The target was a putative cold-shock DNA-binding protein.

Target sequence: MPTGTVKFFNEDKGFGFITPENGGTDVFVHVSALQRGGTLKEGQKVSYELGQDRKTGKSKAENVSAL

Starting nanobody, numbered sequentially along the chain: QVQLVESGGGLVQAGGSLRLSCAASGSIDSIDILGWYRQAPGKQRELVAVIYNKGYTSYADSVEGRSTISSDNAKNTVYLQLSSLKPEDTAVYYCNAEDLLRRRSGGDGDYWGQGTQVTVSS

Predicted starting complex, target first:
Amino acid sequence: MPTGTVKFFNEDKGFGFITPENGGTDVFVHVSALQRGGTLKEGQKVSYELGQDRKTGKSKAENVSAL
Amino acid sequence: QVQLVESGGGLVQAGGSLRLSCAASGSIDSIDILGWYRQAPGKQRELVAVIYNKGYTSYADSVEGRSTISSDNAKNTVYLQLSSLKPEDTAVYYCNAEDLLRRRSGGDGDYWGQGTQVTVSS
């Protein structure tokens, strides 16, 4: 299961990026992907699944949980 | 509506550099993410670099260390500096802008330019 650290999160706009623990390209995360709602903070460790935005095909994090 | 116009592409020899420009106009105050994507023949369009709120940036692994994304807010222009170019960097480079609130509301908030060709010869 992929894990990473929130690199940046804009609370007003509800999005940010996750730096994967094992390296690789940063992963976009939207607040709607949080399993239990709420928000994220810079430096927060999370688990997630890799997915794609259906409209654009761009990679994004899904089923995101704080660790 | 947002319009994006790319420029700066062309033919360059391997090891060379190019600076791509993307001029944005229209309702640009609502744009959350600006970035560059590229598509080589026979390949999927891939992320190159993005810049978002407060100047945070992220780069694809394939160009990390060889590219810099930056912005000039006075000119509403985003730049992609490419250096140490390789033939594998040959692609059409697209500017992209996202209004995430509009997209989440089911609207059309994902904007693309027409693309600019970069060709790297050996």
């Amino acid at each position: 299961m992929p894990t990473g650290t929130v690199k940046f999160f804009n609370e007003d706009k509800g999005f940010g990026f996750i730096t994967p623990e094992n390296g690789g390209t940063d992963v976009f995360v939207h607040v709607s992907a949080l399993q239990r709602g709420g928000t994220l903070k810079e430096g927060q460790k999370v688990s997630y699944e890799l997915g794609q935005d259906r409209k654009t095909g761009k990679s994004k994090a899904e089923n995101v949980s704080a660790l | 509506q947002v319009q994006l116009v790319e420029s700066g592409g062309g033919l360059v020899q391997a090891g060379g550099s190019l600076r791509l420009s993307c001029a944005a106009s229209g309702s640009i105050d609502s744009i959350d993410i600006l970035g560059w994507y590229r598509q080589a023949p026979g390949k999927q369009r891939e992320l190159v670099a993005v810049i978002y709120n407060k100047g945070y940036t992220s780069y694809a692994d394939s160009v990390e260390g060889r590219s810099t994304i930056s912005s000039d807010n006075a000119k509403n222009t985003v730049y992609l500096q490419l250096s140490s170019l390789k033939p594998e960097d040959t692609a059409v480079y697209y500017c992209n802008a996202e209004d995430l609130l509009r997209r989440r509301s089911g609207g059309d908030g994902d904007y693309w330019g027409q693309g600019t060709q970069v060709t790297v010869s050996s």

Every structure and binding outcome here is a prediction from a modeled interface, not a measurement.

Our first candidate was Tyr52→Asn/Asn96→Pro/Arg104→Val, and in silico its affinity declined relative to the starting design. Tyr52, in CDR2, had rested against the target's Phe8, Phe15 and Phe17, the kind of aromatic surface a small amide covers poorly. In CDR3, Asn96 and Arg104 had hydrogen-bonded to the target's Lys58 and His30, which proline and valine side chains cannot do. The candidate could not be placed reliably, so its own contacts were unknown.

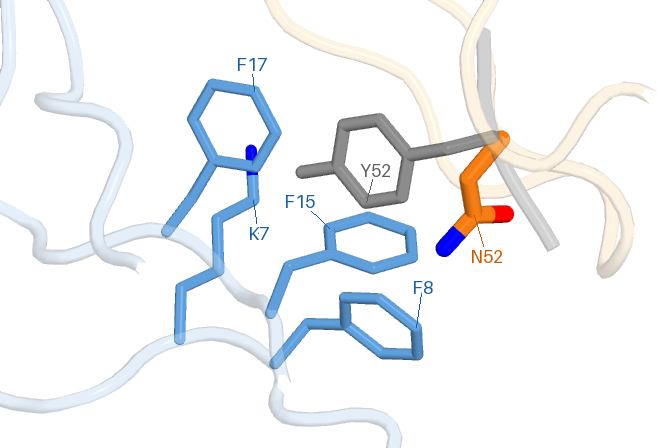
Tyr52→Asn, overlaid on the earlier pose by target Phe8, Phe15 and Phe17, with the old side chain gray, the new one orange and target residues blue. Throughout, dashed lines are the polar contacts of just the one model drawn; some don't hold up in repeat predictions, and the text doesn't count them.

Ile33→Ala/Asn96→Asp/Leu100→Phe rendered the binder less potent in the prediction. Ile33, in CDR1, and Leu100, in CDR3, had both leaned on the target's Phe15 and Phe28. Shrinking one and enlarging the other may have spoiled that fit, even though aspartate at 96 could in principle pair with the target's Lys58. No trustworthy pose emerged.

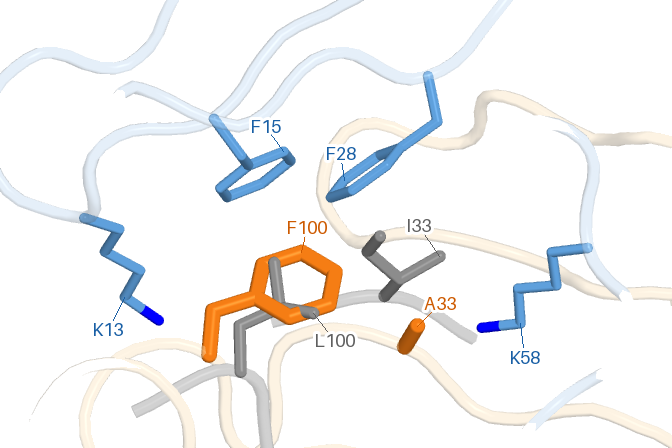
Leu100→Phe and Ile33→Ala near target Phe15 and Phe28.

For predicted binding, Ile33→Pro/Thr57→Ser/Arg103→Lys was detrimental, and the pose was again uncertain. Thr57, in CDR2, had bonded to the target's Lys7 through its backbone, which serine retains, and lysine kept the charge Arg103 had offered the target's Asp53. I would most suspect proline, which constrains the loop and has less reach than isoleucine, but it was not tested alone.

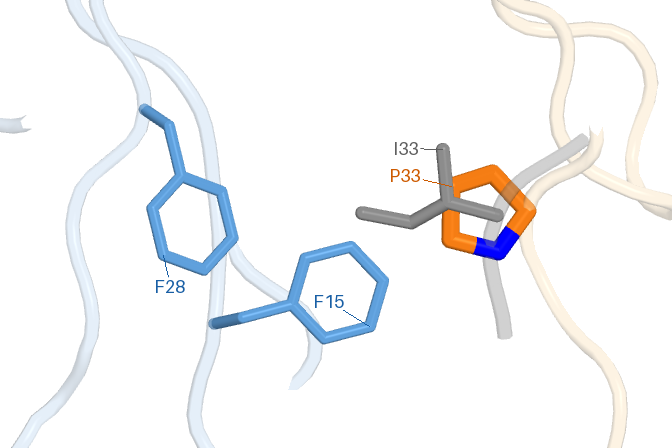
Ile33→Pro, overlaid on the earlier pose beside target Phe15 and Phe28.

The computed affinity of Lys54→Arg/Gly106→Tyr came out about even with the incumbent, still our starting design. In CDR2, Arg54 grazed the target's Phe8, where lysine had made no lasting contact. In CDR3, Tyr106 gave up glycine's faint touch on the target's Lys55. Such marginal changes fit the outcome, and we kept neither.

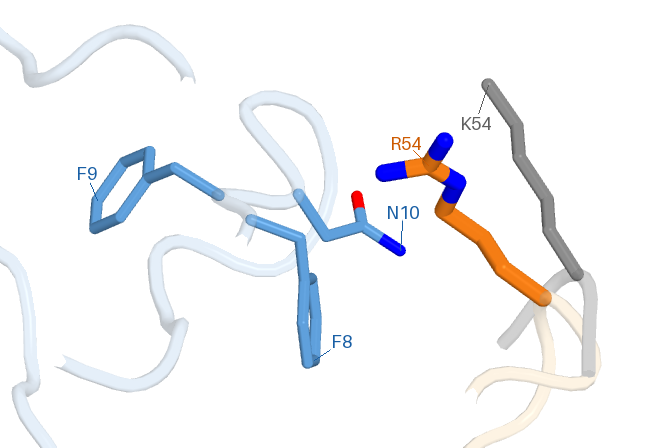
Lys54→Arg near target Phe8, Phe9 and Asn10.

The model said Asn96→Tyr/Arg103→His/Arg104→Ser weakened the interface. These CDR3 residues had made polar links to the target's Lys58, Asp53 and His30, respectively. Histidine is mostly uncharged, serine is short and tyrosine is much bulkier than asparagine, so any of those links could have suffered. There was no dependable pose to tell us which.

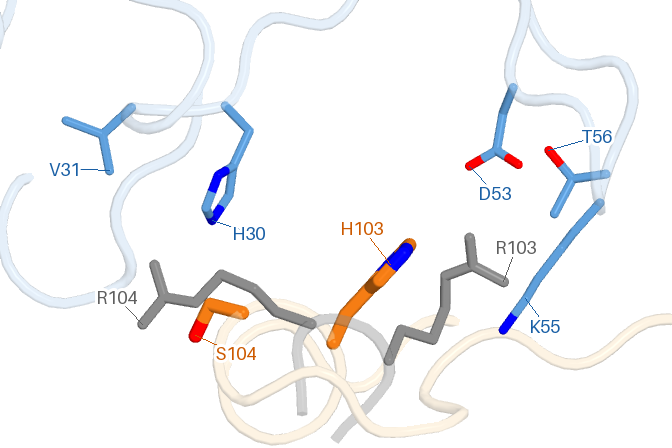
Arg104→Ser and Arg103→His near target His30 and Asp53.

After Asp108→Ala/Asp110→Asn, predicted affinity was lower, and the binder's placement was unclear. Of these CDR3 residues, Asp108 had made no stable contact, whereas Asp110 had lain against the target's Thr56 and formed a salt bridge with its Lys58. Asparagine keeps the shape but drops the charge, making that bridge the likeliest loss.

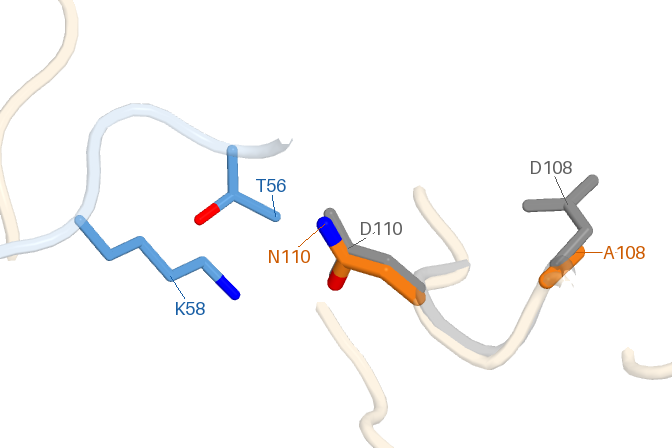
Asp110→Asn and Asp108→Ala, overlaid on the earlier pose by target Thr56 and Lys58.

Asp32→Ser/Tyr56→Arg also fell behind the incumbent in silico, with no reliable pose. Asp32, in CDR1, had paired with the target's Lys13 and touched its Phe15. Tyr56, in CDR2, had covered the target's Phe8 and hydrogen-bonded to its Glu42. Serine cannot form a salt bridge, and arginine, though suited to a glutamate, may have missed the aromatic fit.

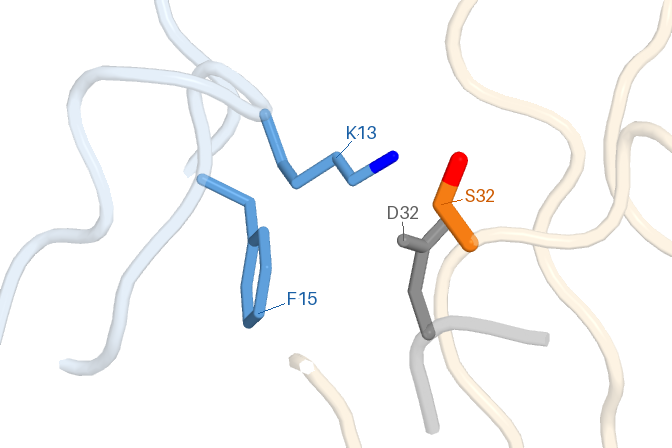
Asp32→Ser beside target Lys13 and Phe15.

Ile33→Pro/Tyr52→Lys/Ser58→Arg made the binder less potent, by the model's estimate. It altered two residues that had met the target's phenylalanines, along with Ser58 in CDR2, a hydrogen-bond partner of the target's Asp26. Two long cations probably suited this largely nonpolar area poorly, though the placement was too doubtful to check.

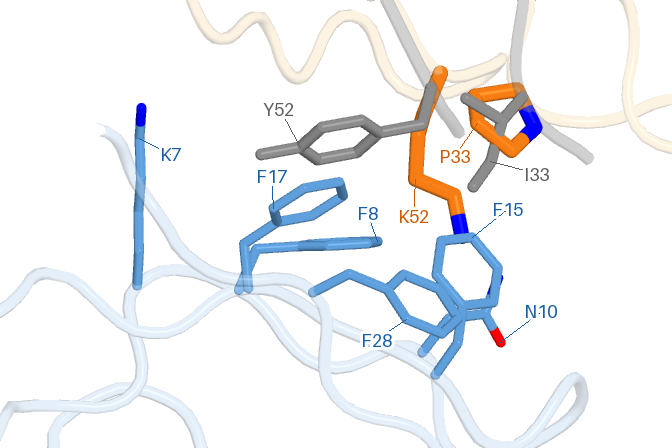
Tyr52→Lys and Ile33→Pro, overlaid on the earlier pose near target Phe8, Phe15, Phe17 and Phe28.

Thr57→His/Gly106→Ile/Gly107→Asp was predicted to be beneficial, and it became the incumbent. His57 kept the backbone bond to the target's Lys7. In CDR3, Ile106 made no lasting contact, and Asp107 only brushed the target's Lys55, as glycine had. The gains appeared elsewhere: framework Leu47 met the target's Thr25, Tyr52 hydrogen-bonded to its Asp26, and Tyr56 settled against its Lys7. That suggested a small reseating of the binder, attributable to no single mutation.

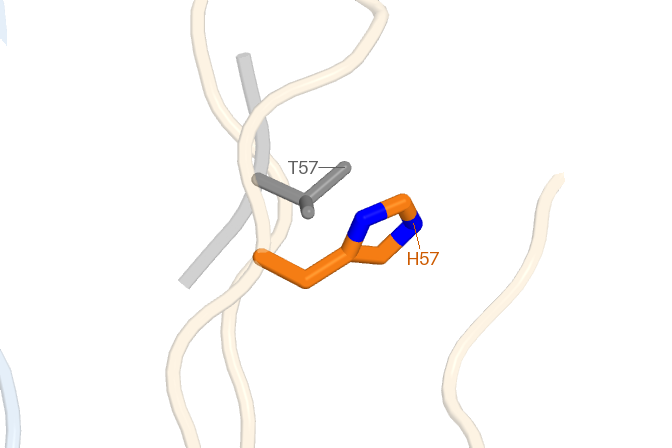
Thr57→His, with no target residue near enough to draw.

Set against this new incumbent, Lys54→Arg/Ile106→Tyr/Asp107→Gly came out behind in computed affinity. Positions 54 and 106 stayed clear of the target, and 107 still skimmed its Lys55. The binder's Arg104 gained a hydrogen bond to the target's Ser32, while Leu47 left the target's Thr25. Those shifts explained little.

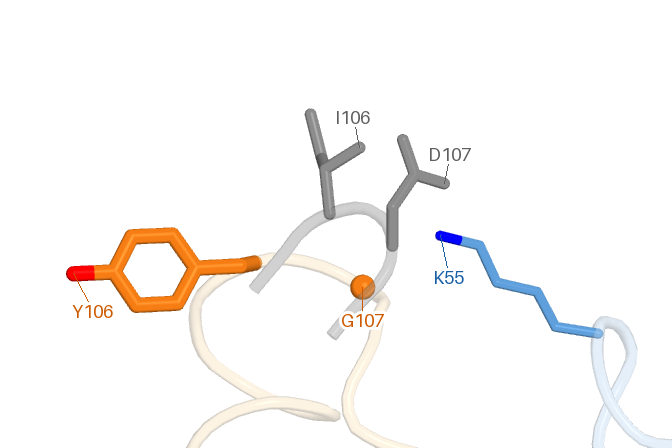
Asp107→Gly and Ile106→Tyr near target Lys55, with the old binder overlaid on the new pose.

According to the model, Asp32→Tyr/Arg103→Glu greatly weakened the interface and left no credible pose. Tyrosine removed the charge facing the target's Lys13, and glutamate put an acid where arginine had paired with the target's Asp53. Disrupting two salt bridges, one by charge reversal, could well account for that.

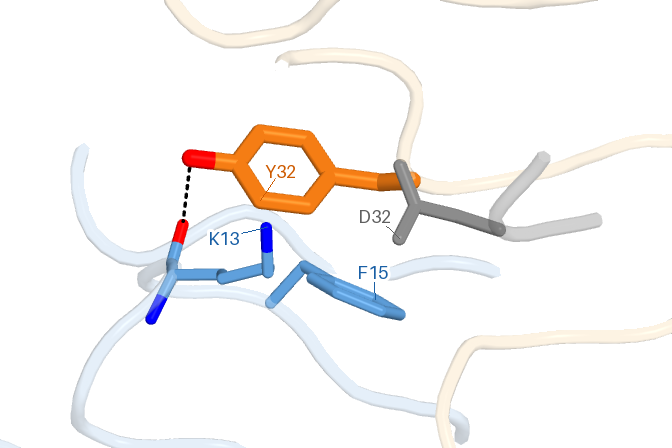
Asp32→Tyr beside target Lys13 and Phe15.

After Tyr52→Leu/Tyr56→His, expected affinity was lower and the pose unresolved. Between them, these tyrosines had contacted the target's Lys7, Phe8 and Phe17 and hydrogen-bonded to its Asp26 and Glu42. Tyrosine offers a broad ring and a distant hydroxyl together. Leucine has neither and histidine is shorter, which plausibly cost both packing and bonding.

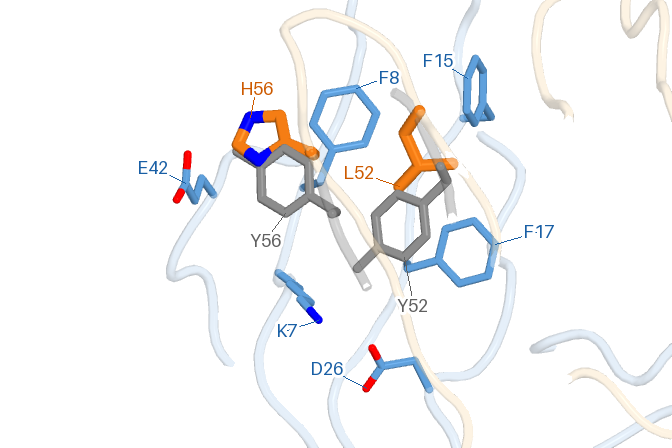
Tyr52→Leu and Tyr56→His among target Phe8, Phe17, Asp26 and Glu42.

In silico, the affinity of Asp32→Glu/Ile33→Leu/Tyr56→Phe dropped far below the incumbent's. Glutamate lengthened the acid facing the target's Lys13, leucine moved the branch that met its Phe15, Phe17 and Phe28, and phenylalanine lacked the hydroxyl that had reached its Glu42. Without a secure pose, I can only infer that geometry mattered as well as chemical class.

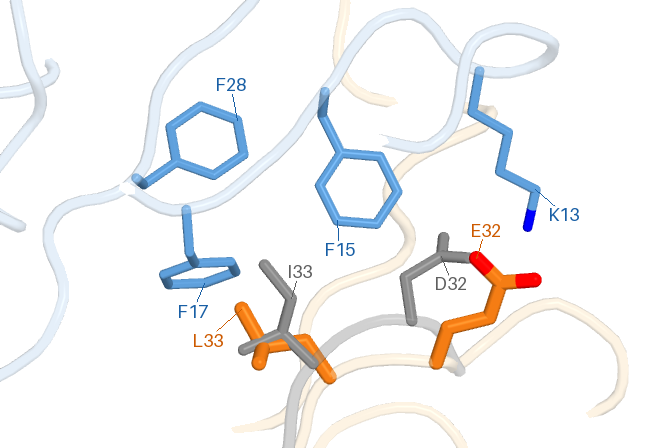
Ile33→Leu and Asp32→Glu, overlaid on the earlier pose by target Lys13, Phe15, Phe17 and Phe28.

Gly55→Arg/Ile106→Tyr/Asp107→Gly rendered the binder far more potent in the prediction, and we carried it forward. The contacts did not explain why. Neither Arg55, in CDR2, nor Tyr106 held a target contact, and Gly107 merely grazed the target's Lys55. His57 even lost its bond to the target's Lys7, and Glu98 its packing against the target's Lys58. The same two CDR3 mutations had fared worse alongside Lys54→Arg, which pointed toward Arg55, perhaps through loop shape or overall charge, although it was never tried alone.

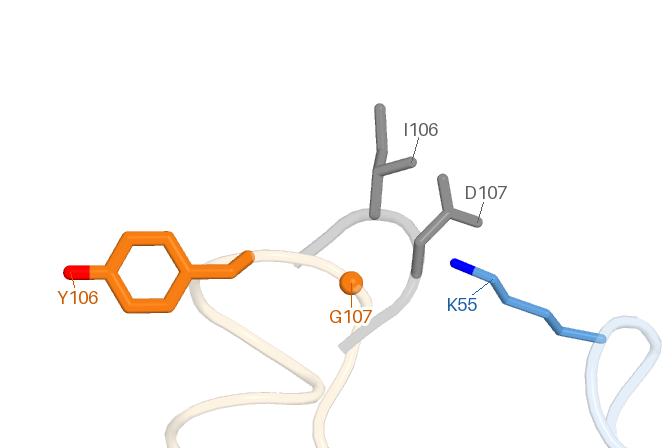
Asp107→Gly and Ile106→Tyr near target Lys55, with the old binder overlaid on the new pose.

For modeled binding, Leu100→Ile/Leu101→Val was beneficial, and it became the incumbent. Ile100 met the target's Phe15 and Phe28 as leucine had, and Val101 kept a light touch on its Lys13. The binder's Ile33 also gained contact with the target's Phe15. Side chains that branch next to the backbone restrict its movement, and may have seated CDR3 more snugly on these rings.

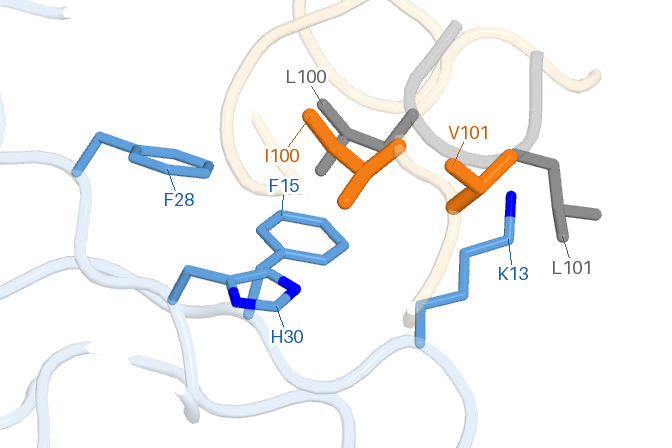
Leu100→Ile and Leu101→Val near target Lys13, Phe15 and Phe28.

The predicted affinity of Tyr52→Asp/Asn96→Trp came out far behind, with no convincing placement. Aspartate replaced a ring that had covered the target's Phe8 and Phe17, and risked repelling its Asp26, tyrosine's hydrogen-bond partner. Tryptophan brought considerable bulk where Asn96 had bonded to the target's Lys58. Either could have been responsible.

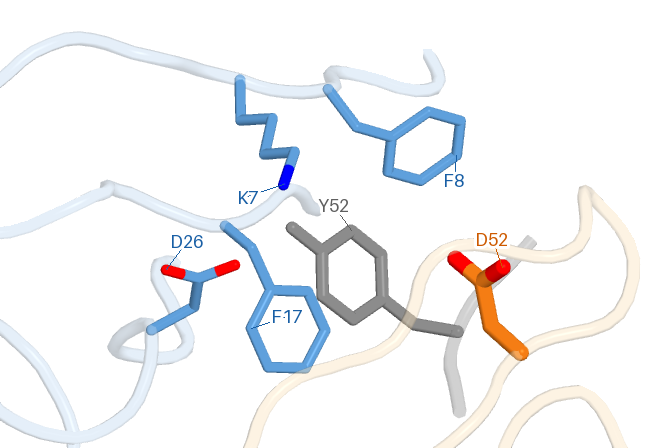
Tyr52→Asp, overlaid on the earlier pose by target Phe8, Phe17 and Asp26.

The model said Ile33→Leu/Asn53→Arg/Arg102→Pro sharply weakened the interface. Leu33 still reached the target's Phe15, Phe17 and Phe28, but Arg53, in CDR2, lost asparagine's contact with its Phe8. Pro102, in CDR3, skimmed the target's Asp12, Lys13 and His30, where arginine had made no lasting contact.

The surroundings shifted too. Tyr52 traded the target's Phe17 for its Phe15 and Asn10, and Val50 moved onto that Phe17. Asp32 left the target's Phe15, and Leu47 its Thr25. The new arrangement apparently fit less well.

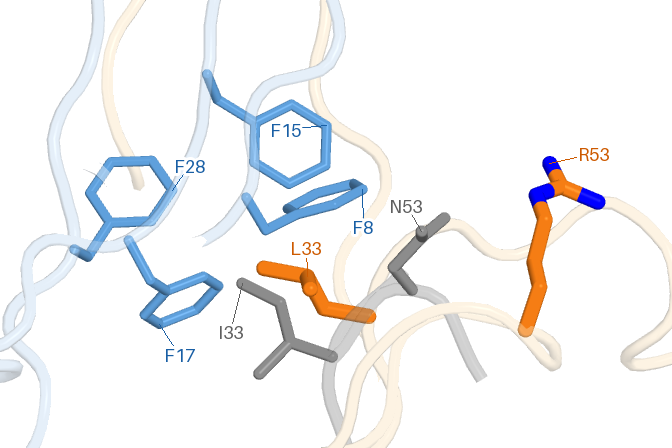
Ile33→Leu and Asn53→Arg near target Phe8, Phe15, Phe17 and Phe28.

After Ile31→Asn/Ser58→Ile, computed affinity was much lower. Position 31, in CDR1, made no stable contact either way. Ile58 touched the target's Phe17 and Asp26 but could not reproduce serine's hydrogen bond to the Asp26 backbone. Tyr52 lost its hold on that aspartate too, and Leu47 left the target's Thr25, although framework Asp61 gained contact with its Gly24. Added hydrophobic surface seemed a poor trade for those bonds, though an indirect effect of Asn31 remained possible.

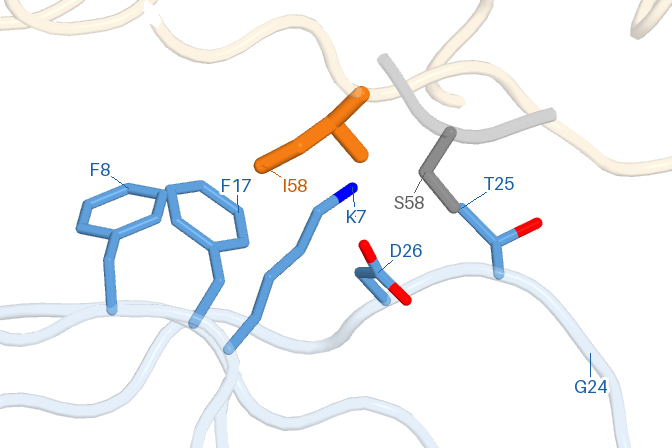
Ser58→Ile near target Phe17, Thr25 and Asp26.

In silico, Ile100→Leu/Val101→Leu/Tyr106→Gly declined steeply relative to the incumbent. Leu100 still met the target's Phe15 and Phe28, but Leu101 no longer touched its Lys13, and Ile33 lost the contact it had gained with the target's Phe15. This reversal supported the Ile100 and Val101 pairing. The drop exceeded that pair's earlier gain, hinting that Tyr106 helped despite making no lasting contact.

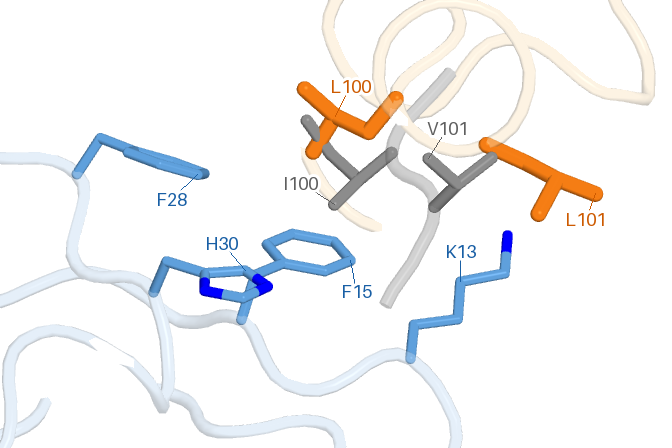
Ile100→Leu and Val101→Leu near target Lys13, Phe15 and Phe28.

The best design overall therefore carried Gly55→Arg/Thr57→His/Leu100→Ile/Leu101→Val/Gly106→Tyr. It was predicted to bind far better than the start, with a confidently modeled interface.

Its sequence: QVQLVESGGGLVQAGGSLRLSCAASGSIDSIDILGWYRQAPGKQRELVAVIYNKRYHSYADSVEGRSTISSDNAKNTVYLQLSSLKPEDTAVYYCNAEDIVRRRSYGDGDYWGQGTQVTVSS

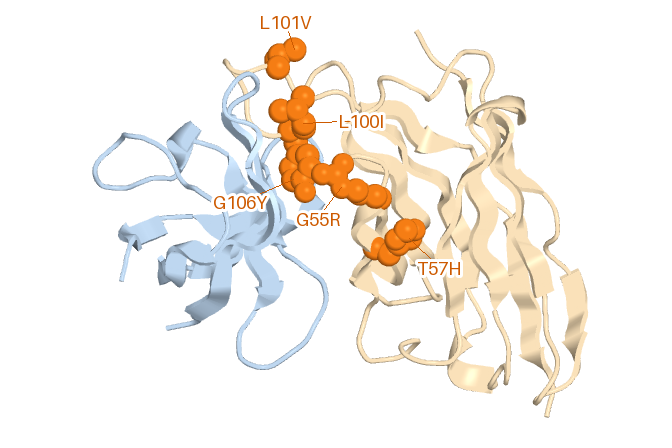
The final complex, with the target pale blue, the binder pale orange and side chains that differ from the start as orange spheres.

So what did this target want? The predictions favored close coverage of its exposed phenylalanines: the binder's Ile33 and Ile100 on Phe15 and Phe28, with Val101 alongside, Tyr52 on Phe8 and Phe17, and Asn53 and Tyr56 on Phe8. Around that patch they favored well-placed polar groups. The binder's Asp32 paired with the target's Lys13, and Tyr52 and the small Ser58 bonded to its Asp26. The target's Lys58 took salt bridges from Glu98 and Asp110, a hydrogen bond from Asn96, and packing from framework Tyr37 and Trp112. Leu47 and Asp61 held the edge at the target's Thr25 and Gly24.

The predictions disfavored candidates that replaced either CDR2 tyrosine, reshaped Ile33 or Asn96, enlarged Ser58, or removed the acids at 32 and 110. Those mutations always came in combination, so each warning is an inference. The favored changes were a subtle adjustment of branching at 100 and 101, and loop substitutions such as Arg55 and Tyr106 that lay outside the direct contacts.